Client: The target is a LytTR family DNA-binding domain protein from Bacillota, possibly just one domain of it: MVSFPFVGGERSLDPESIIYVQTEGHRNVFFVIEGQEEMQFRIYQRLDEIERVLLPYGFIRCHRSCLVNMRYVTEVSNYLMTISTGEVFTIPRSRYQMVKKLFREYTK
The starting nanobody is: QVQLVESGGGLVQAGGSLRLSCAASGFTSSIDIMAWYRQAPGKEREWVAAIIVSVNSAKYADSVKGRFTISRDNAKNTVYLQMNSLKPEDTAVYYCYVLSGSKYWGQGTQVTVSA

Modelled complex:
Amino acid sequence: MVSFPFVGGERSLDPESIIYVQTEGHRNVFFVIEGQEEMQFRIYQRLDEIERVLLPYGFIRCHRSCLVNMRYVTEVSNYLMTISTGEVFTIPRSRYQMVKKLFREYTK
Amino acid sequence: QVQLVESGGGLVQAGGSLRLSCAASGFTSSIDIMAWYRQAPGKEREWVAAIIVSVNSAKYADSVKGRFTISRDNAKNTVYLQMNSLKPEDTAVYYCYVLSGSKYWGQGTQVTVSA
């Protein structure tokens, strides 16, 4: 379990339930499958701080505004990261080789 | 031992229908996601549809919305893909995918849609 100070109150989440975190304006949005719902939680905390907490649980920073749980990633190719729920994330050229390496290490 | 067995592929004329099945067995962890992907010759594998099992939520790629339906038989751990109004561009090998602790891929079943 990991805890975050979400808008509306602090909440503990199972890291496996967190699909990805994406910047939206001044906030970051957690996309979560929890219990029997797809949910979104918003937070003012910086993505760098969120990344530090989630990195040990197999998350990857594929973009400066996006942190993805590698548990859900099915492909990394052609500068894209695809997840099993259908979302596709662009990977900047400067990050691509590092992201490919990290994903390969995760799937070992 | 985990097994994913796809069936239902074949040759069909444009405008026709096929129903793919994927029988999943041997899982010791709960199944979180069941999905279909496809890969046409010379192209990268692409996501087609998924069910998020815990919420029974179906999701579709834009290219198949309104034509394809993903469904699941809870009692048999079987996922289906009903494909209607098939087009030549739907021609591909279709792969079953399951997330359950680990990621599992089926062997694939060929779907060919002739003009």
């Amino acid at each position: 379990m990991v805890s975050f100070p979400f808008v509306g109150g602090e909440r503990s989440l199972d890291p496996e339930s967190i699909i990805y975190v994406q910047t939206e304006g001044h906030r970051n949005v957690f996309f979560v499958i929890e219990g029997q719902e797809e949910m979104q939680f918003r937070i003012y905390q910086r993505l760098d701080e969120i990344e530090r907490v989630l990195l040990p649980y197999g998350f990857i920073r594929c973009h400066r505004s996006c942190l993805v749980n590698m548990r859900y990633v099915t492909e990394v190719s052609n500068y894209l990261m695809t997840i099993s729920t259908g979302e596709v994330f662009t990977i900047p050229r400067s990050r691509y080789q590092m992201v490919k390496k990290l994903f390969r290490e995760y799937t070992k | 031992q985990v097994q994913l067995v796809e069936s239902g592929g074949g040759l069909v004329q444009a405008g026709g229908s096929l129903r793919l099945s994927c029988a999943a067995s041997g899982f010791t962890s709960s199944i979180d996601i069941m999905a279909w992907y496809r890969q046409a010759p010379g192209k990268e594998r692409e996501w087609v549809a998924a069910i998020i099992v815990s919420v029974n939520s179906a999701k579709y790629a834009d290219s198949v919305k309104g034509r394809f339906t993903i469904s699941r038989d809870n009692a048999k751990n079987t996922v289906y893909l009903q494909m209607n109004s098939l087009k030549p561009e739907d021609t591909a090998v279709y792969y079953c995918y399951v997330l359950s602790g680990s990621k599992y891929w089926g062997q694939g079943t060929q779907v060919t849609v002739s003009a």
Where is the site?

Consultant: It spans target strand residues I33, E37, E38, T74 and E75, a helical turn at M70 to Y72, and loop residues including Q36, S84 and T85. Both chains are numbered sequentially, without an antibody scheme. All structures and outcomes here are computed, not measured. Each design is compared with the best so far, the incumbent.

Client: Is the S57→Y design predicted to bind better or worse than the start?

Consultant: Far worse, by prediction. In CDR2, S57 hydrogen-bonds to target E38. With tyrosine, no reliable complex emerges, perhaps because the ring is too bulky to preserve that bond.

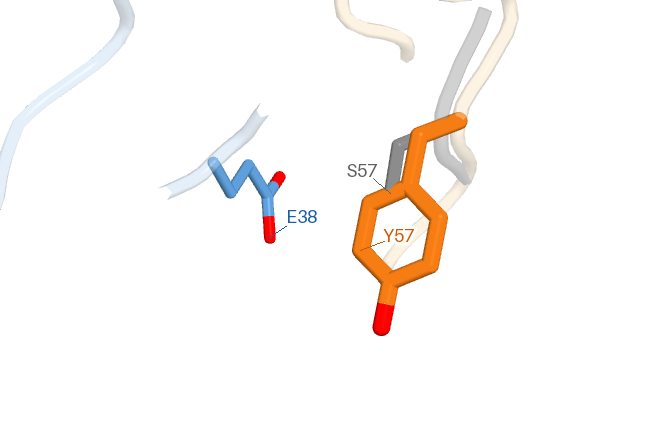
S57→Y beside target E38, with the old side chain gray, the new one orange and target residues blue. The close-ups each come from a single predicted structure, whose polar contacts are dashed; the description keeps to bonds found in a majority of the models.

Client: Is the nanobody expected to bind less well with its I33→L mutation?

Consultant: Yes, much weaker binding is predicted. This CDR1 isoleucine rests against target Y72 and S84. Leucine is equally hydrophobic yet leaves the docking uncertain, suggesting that shape matters.

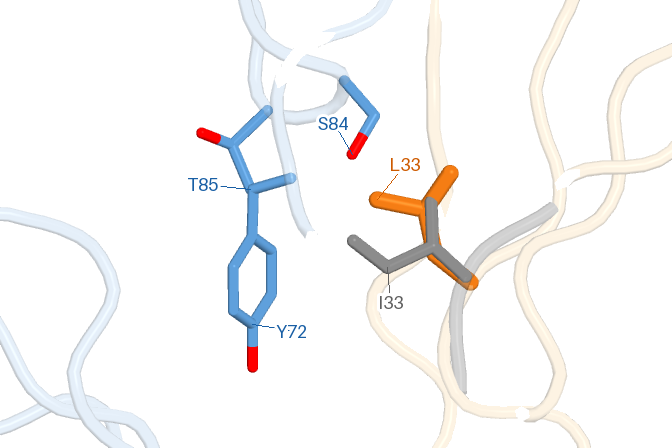
Binder I33→L with target Y72, S84 and T85.

Client: What would you expect K59→E to do to binding?

Consultant: It is predicted to weaken it greatly. K59, in CDR2, forms a salt bridge with target E38 and lies against T85. Glutamate presumably turns attraction into repulsion, and the model finds no convincing arrangement.

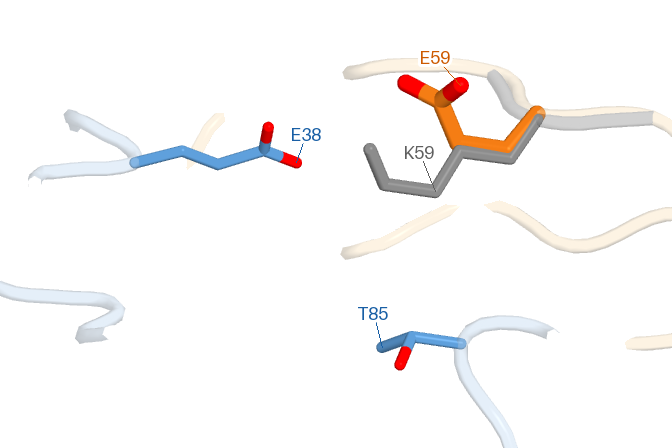
K59→E with target E38 and T85.

Client: Do S54→N and Y97→R together improve recognition?

Consultant: No, predicted recognition worsens sharply. S54 in CDR2 only grazes target I33, G35 and Q36, while Y97 in CDR3 packs against target T74 and S84. The placement becomes unreliable, and neither mutation can be singled out.

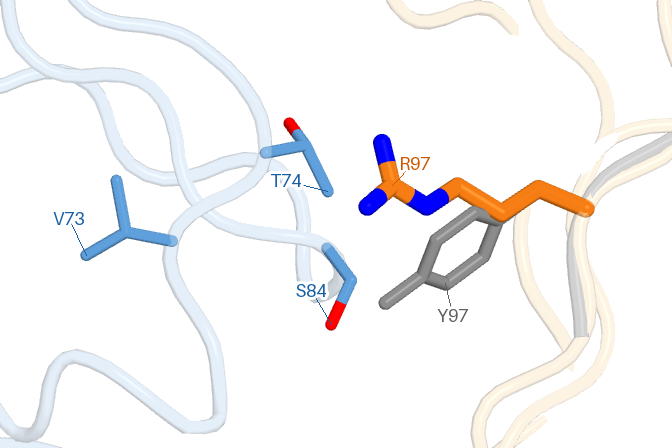
Y97→R with target V73, T74 and S84.

Client: Is Y97→G predicted to bind better or worse than the incumbent?

Consultant: Far worse, the model says. Glycine removes the ring lying on target T74 and S84, probably leaving a gap, and no dependable complex remains.

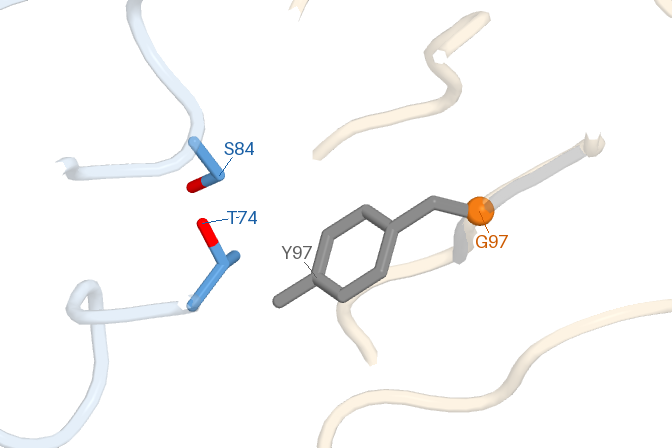
Y97→G with target T74 and S84.

Client: Would you expect L99→E to bind less well?

Consultant: Yes, much less well, as modelled. This CDR3 leucine nestles against target R71 and Y72. Glutamate might pair with arginine, but the docking becomes doubtful, suggesting that nonpolar contact matters more here.

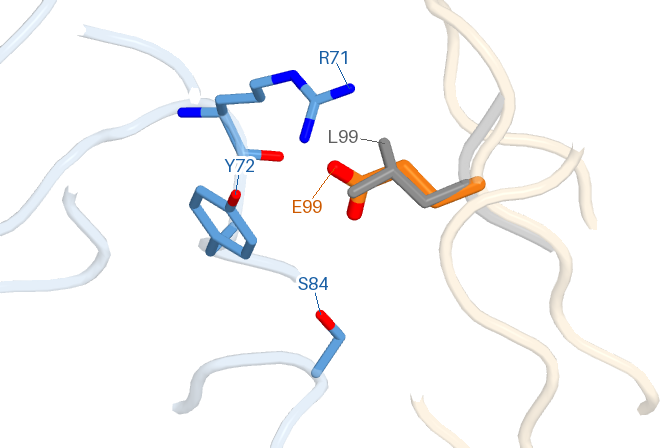
L99→E with target R71, Y72 and S84.

Client: What do you expect from S54→Y?

Consultant: Much weaker binding is predicted. Serine only brushes the target around G35, yet tyrosine yields no trustworthy placement. There may be too little room for a ring.

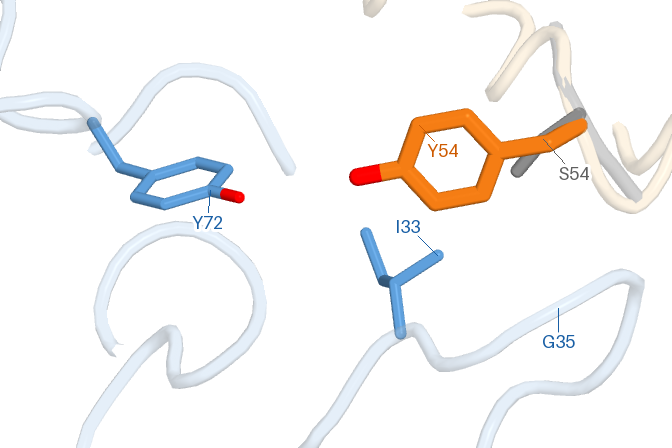
S54→Y with target I33, G35 and Y72.

Client: Does A50→G with S54→L improve recognition?

Consultant: No, computed recognition worsens. In CDR2, glycine gives up alanine's faint touch on target S84, while L54 settles against target Q36. The added contact brings no net benefit, though either mutation could be responsible.

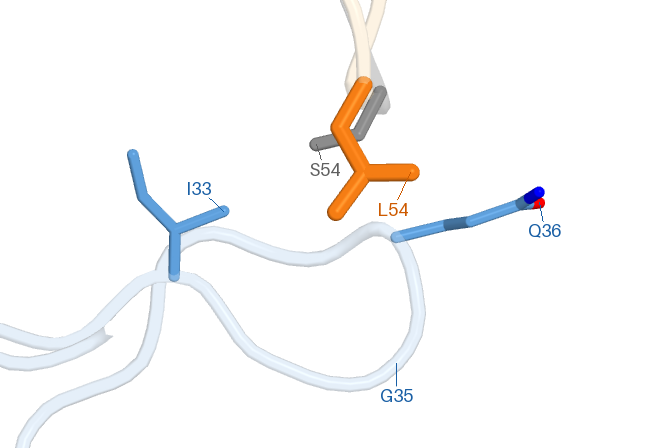
S54→L with target I33, G35 and Q36.

Client: Is I52→S expected to bind better or worse?

Consultant: Far worse, by prediction. This CDR2 isoleucine lies against target I33, E38 and T85. Small, polar serine probably cannot fill that space, and the complex becomes uncertain.

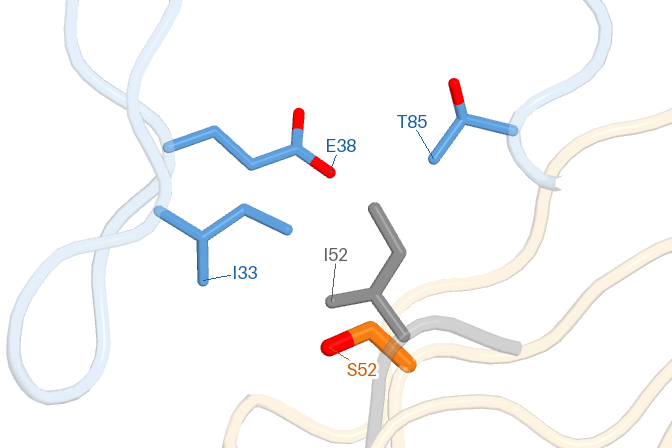
I52→S with target I33, E38 and T85.

Client: Is Y97→T predicted to bind less well than the incumbent?

Consultant: Yes, far weaker binding is expected, with no credible docking. Threonine keeps a hydroxyl but, like glycine, lacks the broad ring that apparently covers target T74 and S84. The start remains the incumbent.

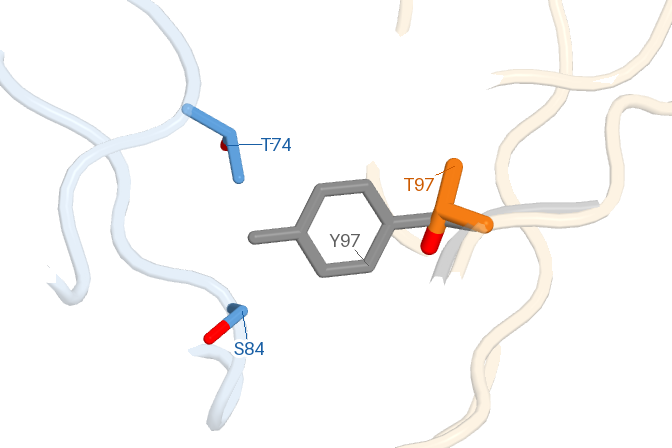
Y97→T with target T74 and S84.

Client: What would you expect V55→T to do to binding?

Consultant: It is predicted to strengthen it, so this becomes the incumbent. In CDR2, valine packs against target Q36, E37 and E38; threonine keeps the first two. Binder S54 gains a hydrogen bond to the target's G35 backbone, while framework E44 loses one to target N78. A similarly shaped but more polar side chain may suit this polar edge.

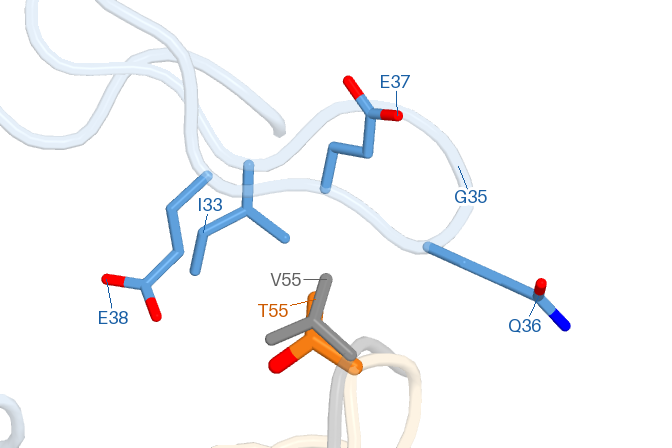
V55→T with target I33 and G35 to E38.

Client: Do the binder mutations I33→S and S54→H improve recognition?

Consultant: No, modelled recognition falls steeply, leaving no reliable complex. Isoleucine's packing on target Y72 and S84 and serine's new bond to the target's G35 backbone are both at stake, so the cause is unresolved.

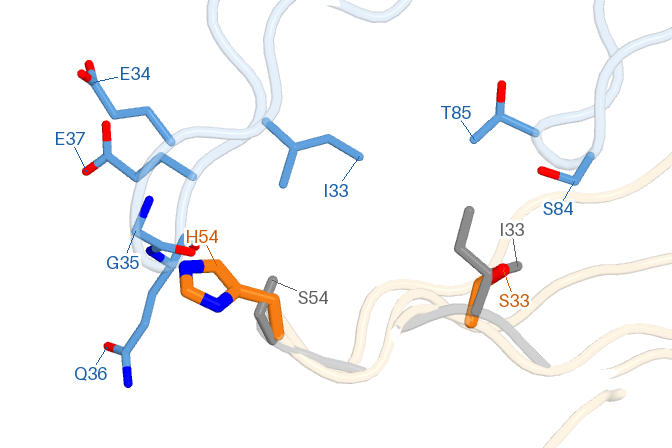
Binder I33→S and S54→H with target I33 to E37, S84 and T85.

Client: Is K103→Q expected to bind better or worse than the incumbent?

Consultant: Better, by prediction, and it joins T55 in the incumbent. This CDR3 lysine hydrogen-bonds to the target backbone at M70 and V73 and leans on R71. Glutamine instead bonds to the backbone at R71 and V73. It may help by keeping hydrogen bonds without placing a positive charge beside the arginine.

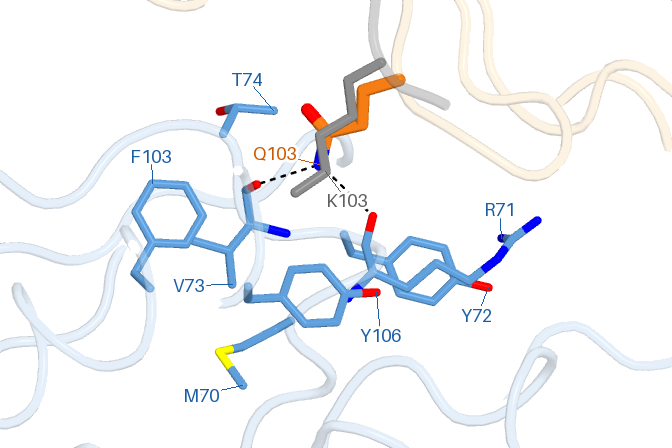
K103→Q with target M70 to T74, F103 and Y106.

Client: Would you expect D32→N with K59→T to bind less well?

Consultant: Yes, much weaker binding is predicted, and the placement is uncertain. The pair removes two salt bridges, from CDR1's D32 to target R71 and from K59 to target E38. That plausibly explains the drop, though their shares are unknown.

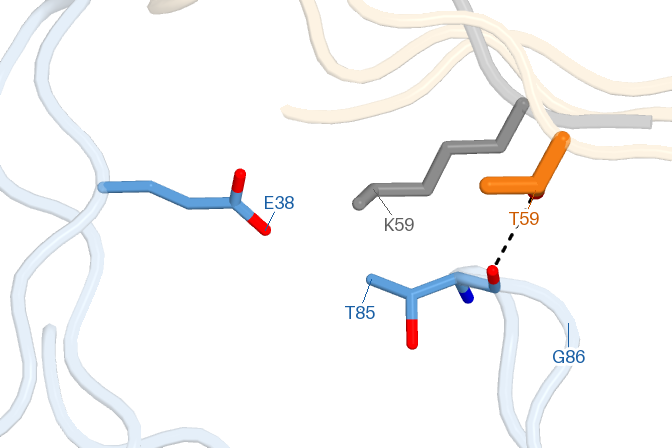
K59→T with target E38, T85 and G86.

Client: What do you expect from A58→K with G101→R?

Consultant: Stronger binding is predicted, so both are carried forward. Position 58 in CDR2 makes no lasting target contact before or after, and in CDR3 arginine loses glycine's slight touch on target R71. However, the backbone of binder S100 gains a hydrogen bond to R71. The benefit may be indirect, and neither mutation alone can be credited.

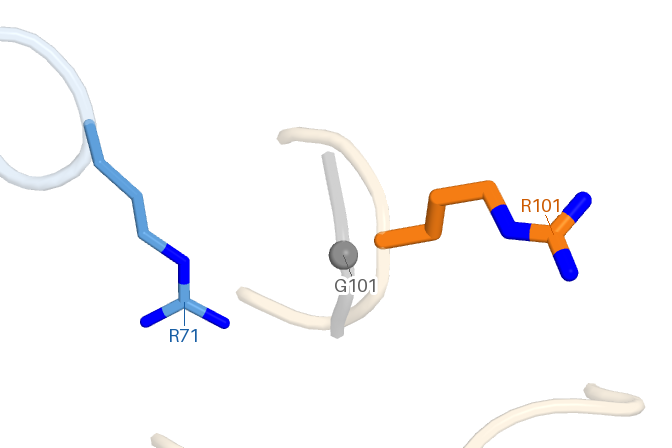
G101→R with target R71.

Client: Does Q103→Y improve recognition?

Consultant: No, predicted recognition worsens, so glutamine stays. Tyrosine rests against target T107 but forfeits the hydrogen bonds to the target's R71 and V73 backbone, which appear to be worth more.

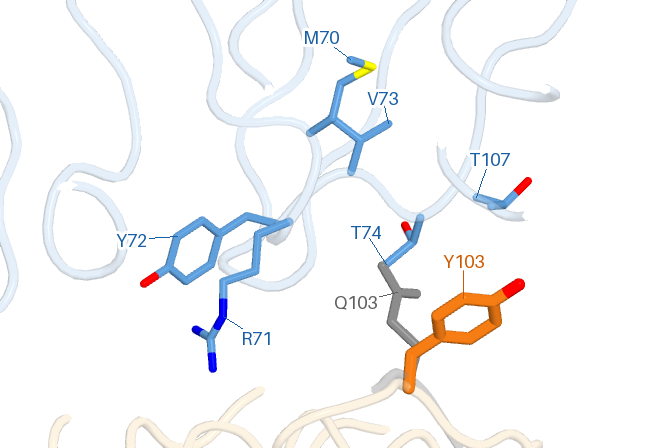
Q103→Y with target M70 to T74 and T107.

Client: Which design is best overall?

Consultant: The one carrying V55→T, A58→K, G101→R and K103→Q. It is predicted to bind far better than the start, with a confidently modelled interface: QVQLVESGGGLVQAGGSLRLSCAASGFTSSIDIMAWYRQAPGKEREWVAAIIVSTNSKKYADSVKGRFTISRDNAKNTVYLQMNSLKPEDTAVYYCYVLSRSQYWGQGTQVTVSA

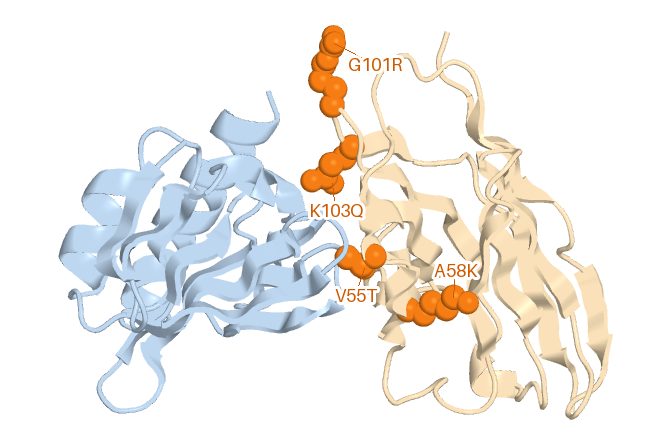
The final complex, with the target pale blue, the binder pale orange and side chains that differ from the start as orange spheres.

Client: What does this target want from a binder?

Consultant: The predictions favor closely fitted packing: binder I33 on target Y72 and S84, I52 on target I33, E38 and T85, Y97 on T74 and S84, and L99 on R71 and Y72. Framework Y37, R45, W47 and W105 also contact the target, though none was varied.

Around that core, they favor complementary charges, with binder K59 facing target E38 and, less certainly, D32 facing target R71. Small polar side chains suit binder positions 54, 55 and 57, and glutamine suits 103, where it bonds to the target backbone.

They argue against shrinking binder I52 or Y97, reshaping binder I33, placing acids at 59 or 99, and putting tyrosine at 54, 57 or 103.